Editing a minibinder against a cyclophilin TM1367-like protein

The starting design is a 63-residue minibinder that rests its strands and a neighboring loop against the target, a cyclophilin TM1367-like domain-containing protein.

Target sequence: MNMLSVRINEQQVRLVLRNNQIARAIADIVPFKARVRRWGDTLMFDCPLPVIPQTNIGETELSPGDVAFWSDGSSIIMGFGPTPLSSGREIRLAHPSTVWADALDDLAAFADIRTGCEVEVDLETDLKHSPVKTASGQ

Starting binder sequence: MDKIKEEVLGYDFFPKEYGPNDFTATFIDSYIDDDGNIMLVYDVILKNGNTFEFPVKKEDLEV

Here is the predicted structure of the unmutated complex.
């Protein structure tokens, strides 16, 4: 099973790829770096695909753990709470976007990340997807 | 003329139901991007209290 890691500062979130053209295209260009932009409780960053696969549909609202790609802006979007377009707790997007991965770790780990932080996206091994427990109960 | 307001209104993530009198923008940070551009970051506060950060190249604010 192919997984990616997303690392910002000292925080890391693992992603499980869905079986779609966007996920495959992104996996083909890792590793890469970008700078994040914060929009409400979402982070967005450029993902410079050389060829953007055509998609016919996209989501305007994310479920927790969804990781999306905005084709017109060639950008990855990760959400962990309300946005400027939300009327409640939903993760409302400004532009239809295709979900291409599911986060194994809580995306709220990025809740304090601000615009300008560097993000690194790389391949991840499946060896750490479920550690037995936080070591020694700390 | 308020150049930062023009730039905010043109942001792809600016909520389209709001106009130039429906938000404030306050400088909060800066950084150097990977191309060497000086980036300024503004905190945009909408009338309903929702906020977002807006990065803009410094050269795009200079007339």
């Amino acid at each position: 099973m192919n997984m990616l890691s997303v690392r910002i500062n000292e925080q890391q979130v693992r992603l499980v790829l869905r079986n779609n053209q966007i996920a495959r295209a992104i996996a083909d260009i890792v590793p890469f770096k970008a700078r994040v932009r914060r929009w409400g409780d979402t982070l967005m960053f450029d993902c410079p695909l050389p060829v953007i696969p055509q998609t016919n549909i996209g989501e305007t609202e994310l479920s927790p753990g969804d990781v999306a790609f905005w084709s017109d802006g060639s950008s990855i979007i990760m959400g962990f709470g309300p946005t400027p377009l939300s009327s409640g707790r939903e993760i409302r997007l400004a532009h239809p976007s295709t979900v291409w991965a599911d986060a194994l770790d809580d995306l709220a780990a990025f809740a304090d990340i601000r615009t300008g932080c560097e993000v690194e996206v790389d391949l991840e091994t499946d060896l750490k997807h479920s550690p037995v427990k936080t070591a020694s109960g700390q | 003329m308020d150049k930062i307001k023009e730039e905010v209104l043109g942001y792809d993530f600016f909520p389209k139901e709001y106009g130039p009198n429906d938000f404030t923008a306050t400088f909060i940070d800066s950084y150097i991007d990977d191309d060497g551009n000086i980036m300024l970051v503004y905190d945009v506060i909408l009338k309903n209290g929702n906020t977002f950060e807006f990065p803009v190249k410094k050269e795009d604010l200079e007339v």

The binder's third strand pairs with the target's backbone at R38 and presents N50, F52, E53 and P55 to the interface. Binder F13 reaches from a loop into a largely hydrophobic patch around target W39, while binder Y31 and V41 lie against target T115. All structures and binding effects here are computed estimates, untested by experiment.

The first variant carries Y11F, at a binder loop tyrosine that only grazes target R37, W39 and M44. After this edit, the binder is predicted to bind far more loosely than the starting design. No reliable bound arrangement emerges. Only a hydroxyl is removed, which suggests that this group matters, although the faint starting contacts do not explain why.

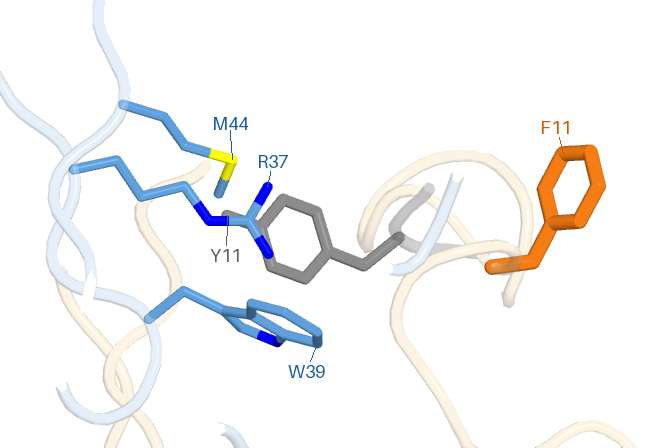
Y11F near target R37, W39 and M44, with the old side chain gray, the new one orange and target residues blue. Only one of the repeated predictions is pictured each time, with dashes for its possible hydrogen bonds; the discussion ignores those that don't recur across predictions.

F13M replaces the loop phenylalanine that lies against target W39, M44, W70, A94 and H95 and makes a backbone hydrogen bond to W39. The predicted effect on binding is unfavorable. Methionine still touches W39, M44 and A94, but the other contacts disappear, and binder D12 loses touch with target W70. A flexible chain probably supports this loop less well than a flat ring.

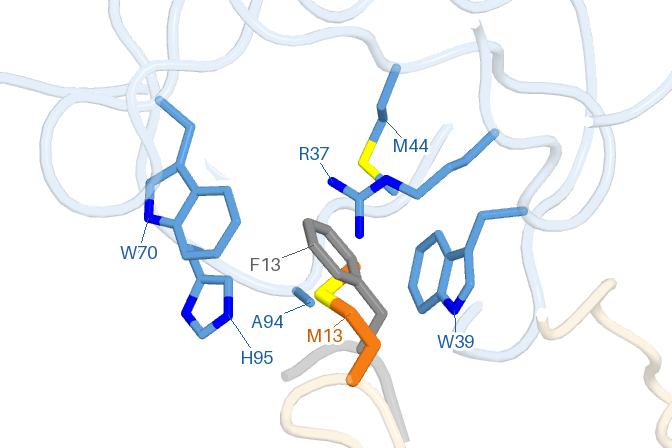
F13M among target R37, W39, M44, W70, A94 and H95.

F52Y adds a hydroxyl to the third-strand ring that rests on target W39 and P84. This variant is expected to bind much worse, and it cannot be placed on the target with confidence. The site may lack either room or a hydrogen-bond partner for the hydroxyl.

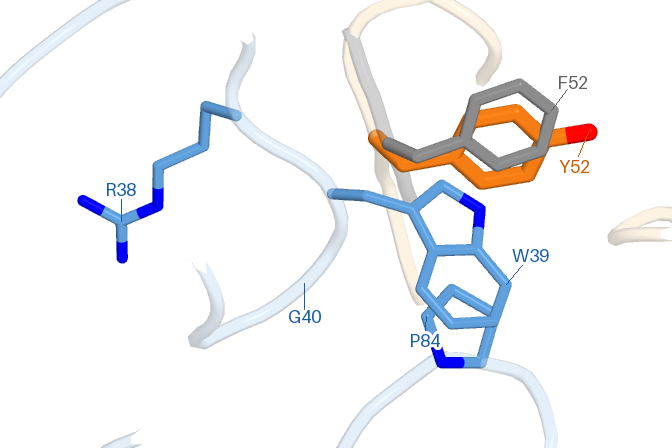
F52Y beside target R38, W39, G40 and P84.

D34N and D35N together neutralize two aspartates in a binder loop. D34 forms a salt bridge with target R35 but also sits near the negative target E118, while D35 has no lasting contact. Predicted binding is stronger than that of the starting design, so both edits are carried forward. N34 hydrogen-bonds to target R35, and binder N35 stays free. The pair plausibly relieves repulsion while keeping a link to the arginine, though neither edit can be credited alone.

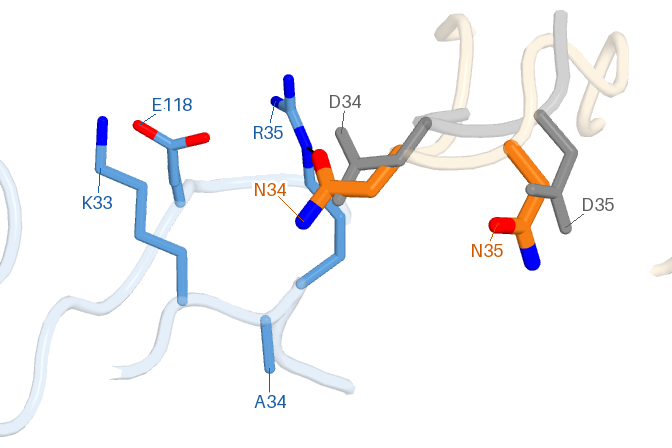
D34N and D35N with target K33, A34, R35 and E118.

N50E and F52W alter two third-strand residues. N50 touches target P84 and hydrogen-bonds to its backbone, and F52 contacts target W39 and P84. When modeled, this variant binds far less favorably than the best design so far and has no dependable placement. Glutamate's side chain cannot donate a hydrogen bond as asparagine's can, and tryptophan may be too bulky. Either could be responsible.

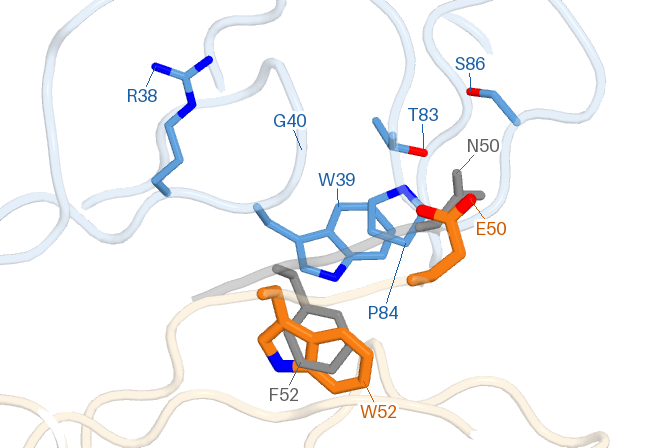
N50E and F52W with target R38, W39, G40, T83, P84 and S86.

F13G removes the binder side chain that meets target W39, M44, W70, A94 and H95. After this edit, binding is expected to be much looser, and the binder's position becomes uncertain. Glycine probably leaves the patch empty while making the loop more flexible and costlier to hold in place.

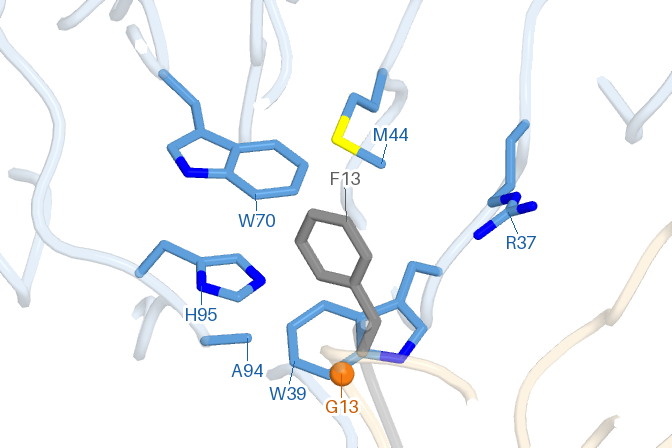
F13G among target R37, W39, M44, W70, A94 and H95.

N50H changes the third-strand asparagine that touches target P84 and bonds to its backbone. The computed effect is strongly favorable, and H50 joins N34 and N35 in the best design so far. Histidine lies against target T83 as well as P84 and hydrogen-bonds to the backbone of S86. Its ring seems to suit this target loop by offering a broader surface along with nitrogens that can bond to exposed backbone.

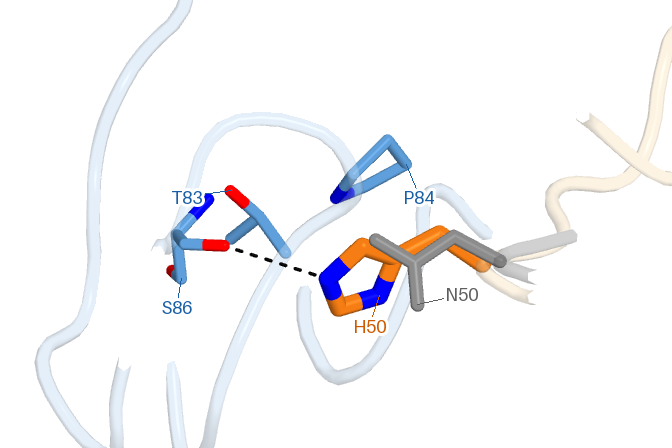
N50H beside target T83, P84 and S86.

E53D shortens a well-connected third-strand residue. E53 pairs backbones with target R38, touches R38 and T115, forms a salt bridge with R114, and hydrogen-bonds to both the side chain and backbone of T115. The variant is predicted to bind much worse. Aspartate still touches both residues and bonds to the T115 side chain, but loses the salt bridge and the bonds to the target's backbone. Since the charge is unchanged, shorter reach is the likely cause.

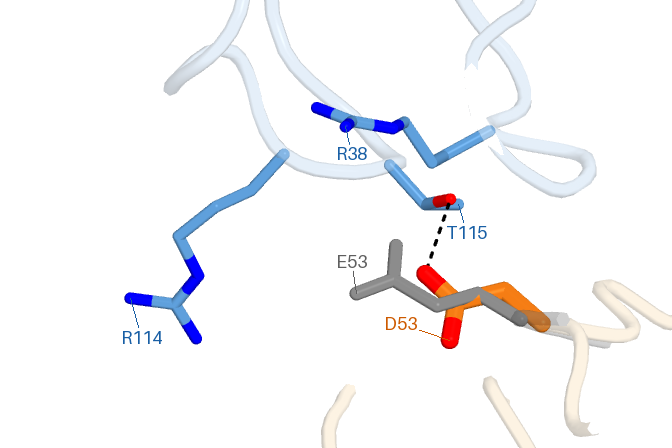
E53D with target R38, R114 and T115.

Y11F is next combined with Y31Q. In the best design so far, Y11 brushes target R37 and M44, and Y31 on the first strand covers target R35, T115 and G116. Computed binding is far weaker, with no well-defined complex. Y11F was damaging by itself in the starting design, so this says little about glutamine at position 31.

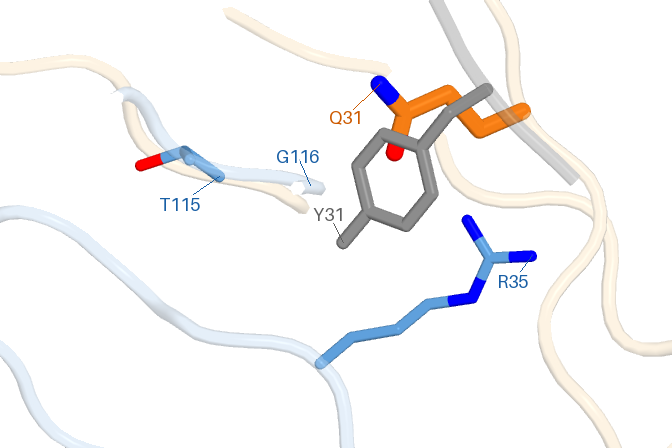
Y31Q beside target R35, T115 and G116.

Y31W puts a larger ring where the binder's tyrosine meets target R35, T115 and G116. In the modeled complex, it binds much less favorably than the best design so far. Tryptophan keeps R35 and G116 but loses T115, and binder N34 no longer hydrogen-bonds to target R35. The extra bulk may shift the fit enough to disturb that neighboring bond.

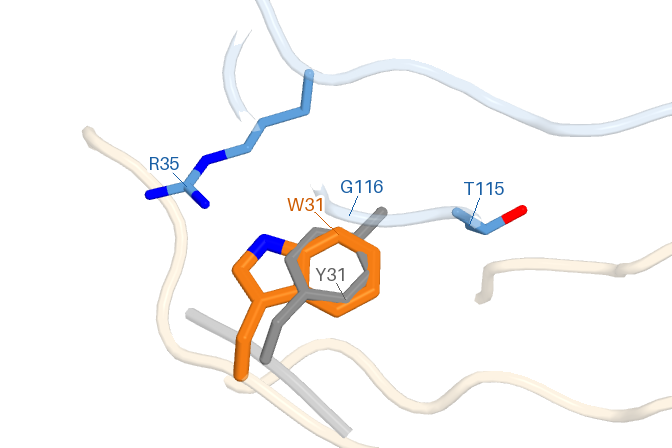
Y31W beside target R35, T115 and G116.

F13M and E53L replace both the binder ring in the target's W39 patch and the glutamate that engages target R38, R114 and T115. After these edits, the binder is predicted to hold far more loosely, and no trustworthy arrangement is found. F13M is already unfavorable alone, and leucine's lack of polar groups may add to the loss.

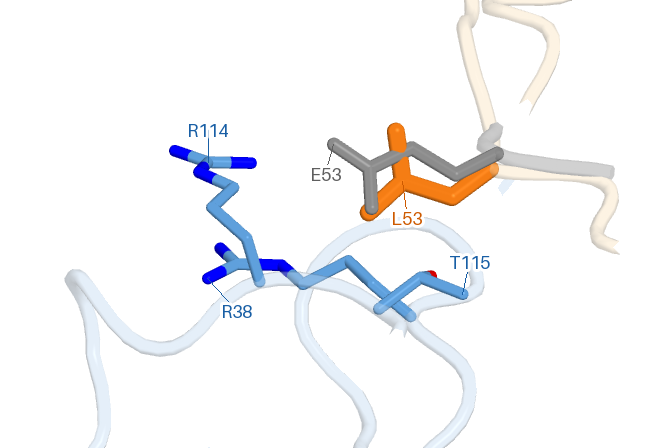
E53L laid onto the earlier design's pose, with target R38, R114 and T115.

N34S and E53D shorten two polar binder side chains, the first bonded to target R35 and the second to target R114 and T115. The expected effect is strongly unfavorable, and how the variant would sit is unclear. E53D alone could account for this, leaving the effect of serine unknown.

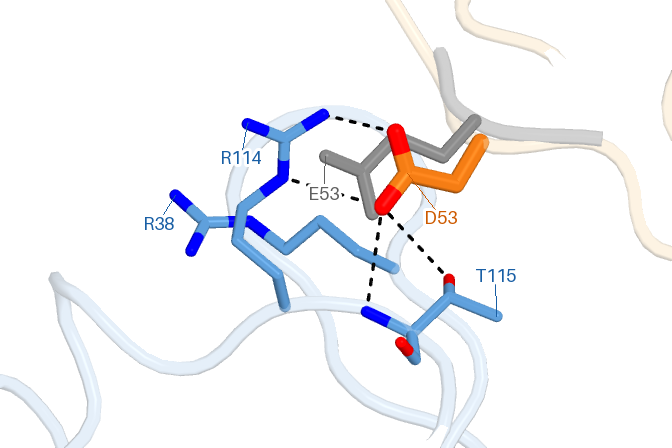
The E53D edit of this pair, with target R38, R114 and T115.

F13I with E53D puts a branched aliphatic chain in place of the ring at the target's W39 patch, and again shortens the acid that reaches target R114. This variant is predicted to bind much worse, with no convincing placement. Isoleucine may imitate a flat ring poorly, but its effect cannot be separated from the cost of E53D.

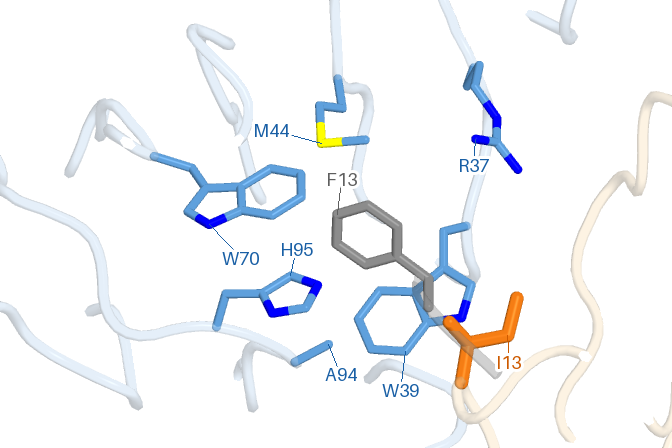
F13I among target R37, W39, M44, W70, A94 and H95.

D12H edits the binder loop residue that leans on target W70 and makes a backbone hydrogen bond to H95. Modeled binding is weaker than that of the best design so far. Histidine keeps both interactions, so the contacts do not explain the drop. One possibility is that negative charge is useful near target R37.

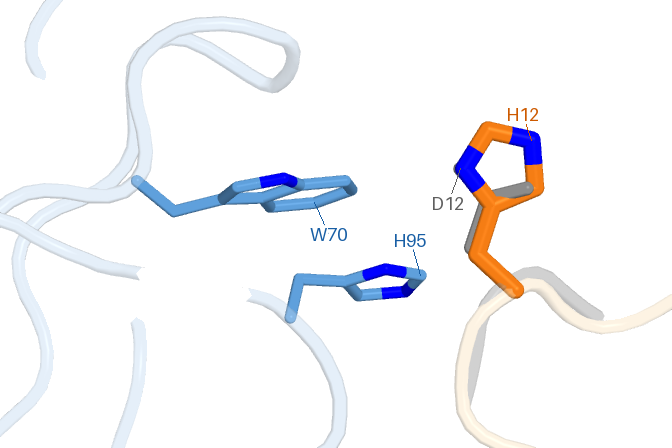
D12H beside target W70 and H95.

T51A trims a third-strand threonine that only skims target G40 and P84. When modeled, the variant binds far less favorably than the best design so far. Alanine has the same faint contacts, but binder H50 loses touch with target T83. Threonine favors strand conformations more than alanine does, so it may help position its neighbors.

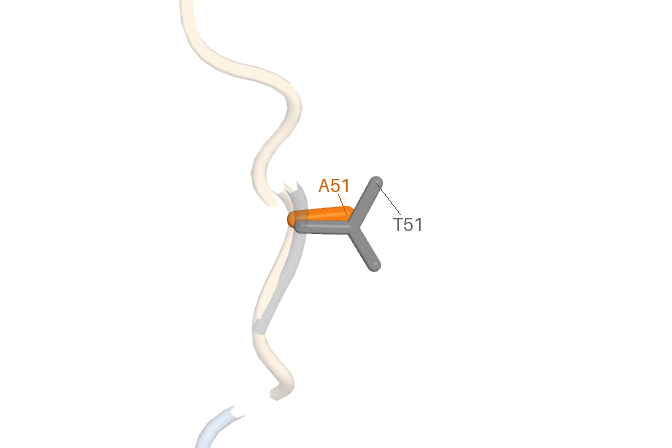
T51A, with no target residue close enough to be drawn.

F13H puts a smaller, more polar ring where the binder's phenylalanine contacts target W39, M44, W70, A94 and H95. After this edit, the binder is predicted to bind tighter, and H13 is carried forward. Histidine keeps the backbone hydrogen bond to W39 and all the packing except that with H95. A flat ring probably preserves the fit, and its nitrogens may suit the patch's polar rim, although it gains no contact that explains the improvement.

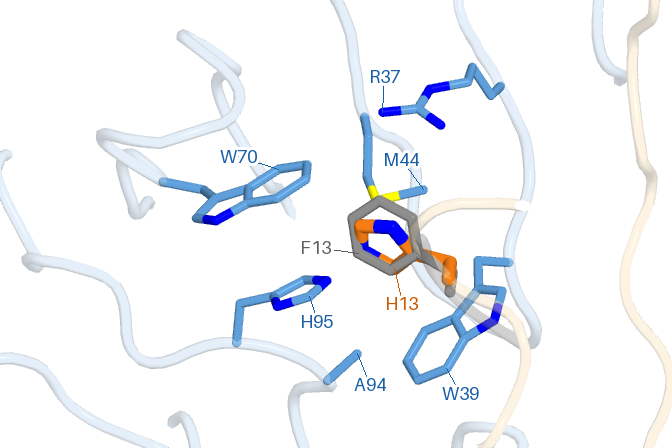
F13H among target R37, W39, M44, W70, A94 and H95.

V63Q changes the binder's last residue, which has no persistent contact with the target. The computed effect is about neutral, and valine stays. Glutamine does not engage the target either, which likely explains the indifference.

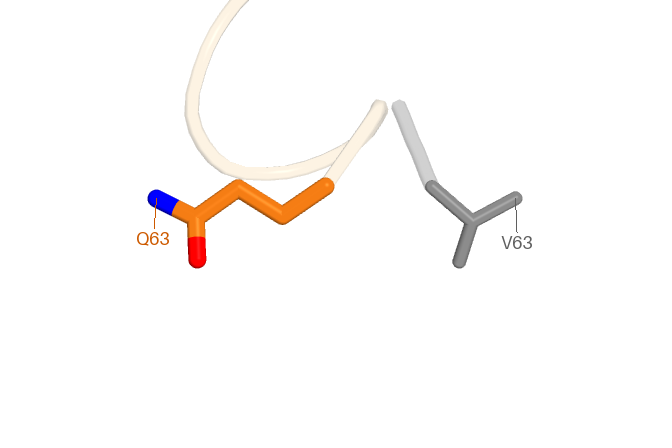
V63Q, with no target residue near enough to be drawn.

E53L, now alone, replaces the glutamate that pairs with target R38 and bonds to R114 and T115. The variant is expected to bind much worse, and its position on the target is unresolved. Leucine can form neither a salt bridge nor side-chain hydrogen bonds. Taken with E53D, this suggests that the site needs both the acid group and the length to deliver it.

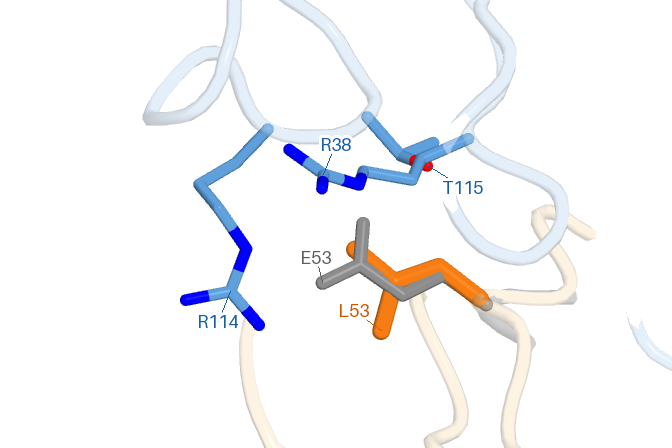
The single edit E53L laid onto the earlier design's pose, with target R38, R114 and T115.

H13G and N34D remove the binder ring lying against target W39, M44, W70 and A94, and restore the charge on the residue bonded to target R35. Predicted binding is far weaker than that of the best design so far, without a reliable complex. The earlier glycine variant suggests that losing the ring would be enough, though renewed repulsion from target E118 may contribute.

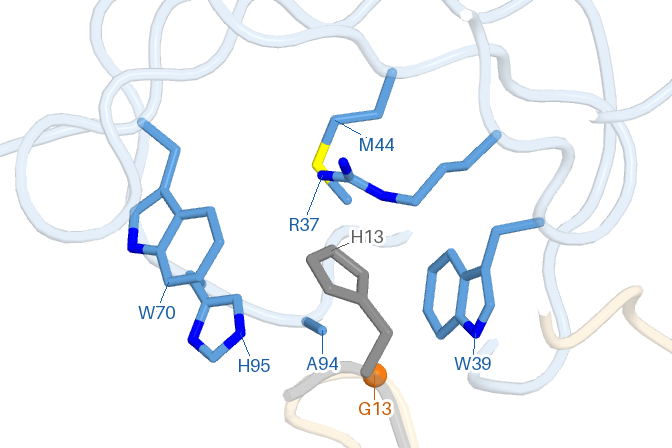
H13G among target R37, W39, M44, W70, A94 and H95.

The best design overall carries F13H, D34N, D35N and N50H. It is predicted to bind far better than the starting design, and its interface is modeled with confidence.

Final binder sequence: MDKIKEEVLGYDHFPKEYGPNDFTATFIDSYIDNNGNIMLVYDVILKNGHTFEFPVKKEDLEV

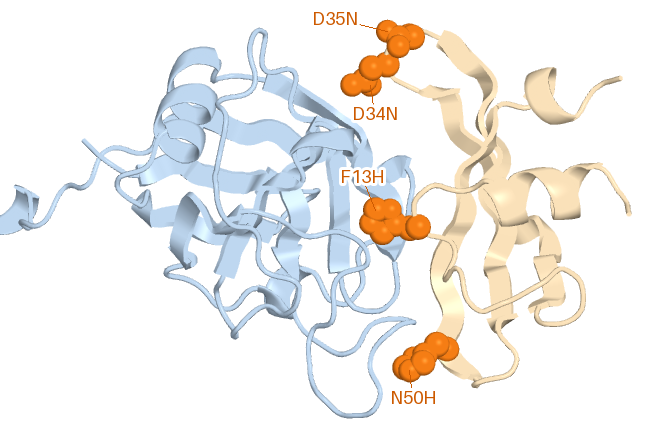
The whole final complex, with the target pale blue, the binder pale orange and the side chains that differ from the start as orange spheres.

Against this target, the predictions favor a binder whose third strand pairs with the target's backbone, as T51 and E53 do with target G40 and R38 in the final model. Position 53 does best as glutamate, reaching target R114 and T115, and poorly as aspartate or leucine. Along the same strand, the predictions favor histidine at 50 against the target loop from T83 to S86, threonine over alanine at 51, and phenylalanine over tyrosine at 52.

In the binder's loop, the predictions favor a flat ring at 13 for the target's W39 patch, with histidine ahead of phenylalanine and both ahead of methionine or glycine. They also favor keeping Y11 and D12, which in the final model meet target R37 through a hydrogen bond and a salt bridge, respectively. Near target R35 and E118, they favor tyrosine over tryptophan at binder position 31 and a neutral asparagine pair at 34 and 35. The changes to avoid, by these predictions, are removing the ring at 13, enlarging the rings at 31 and 52, shortening or neutralizing the acid at 53, and trimming Y11 or T51 just because their contacts look slight.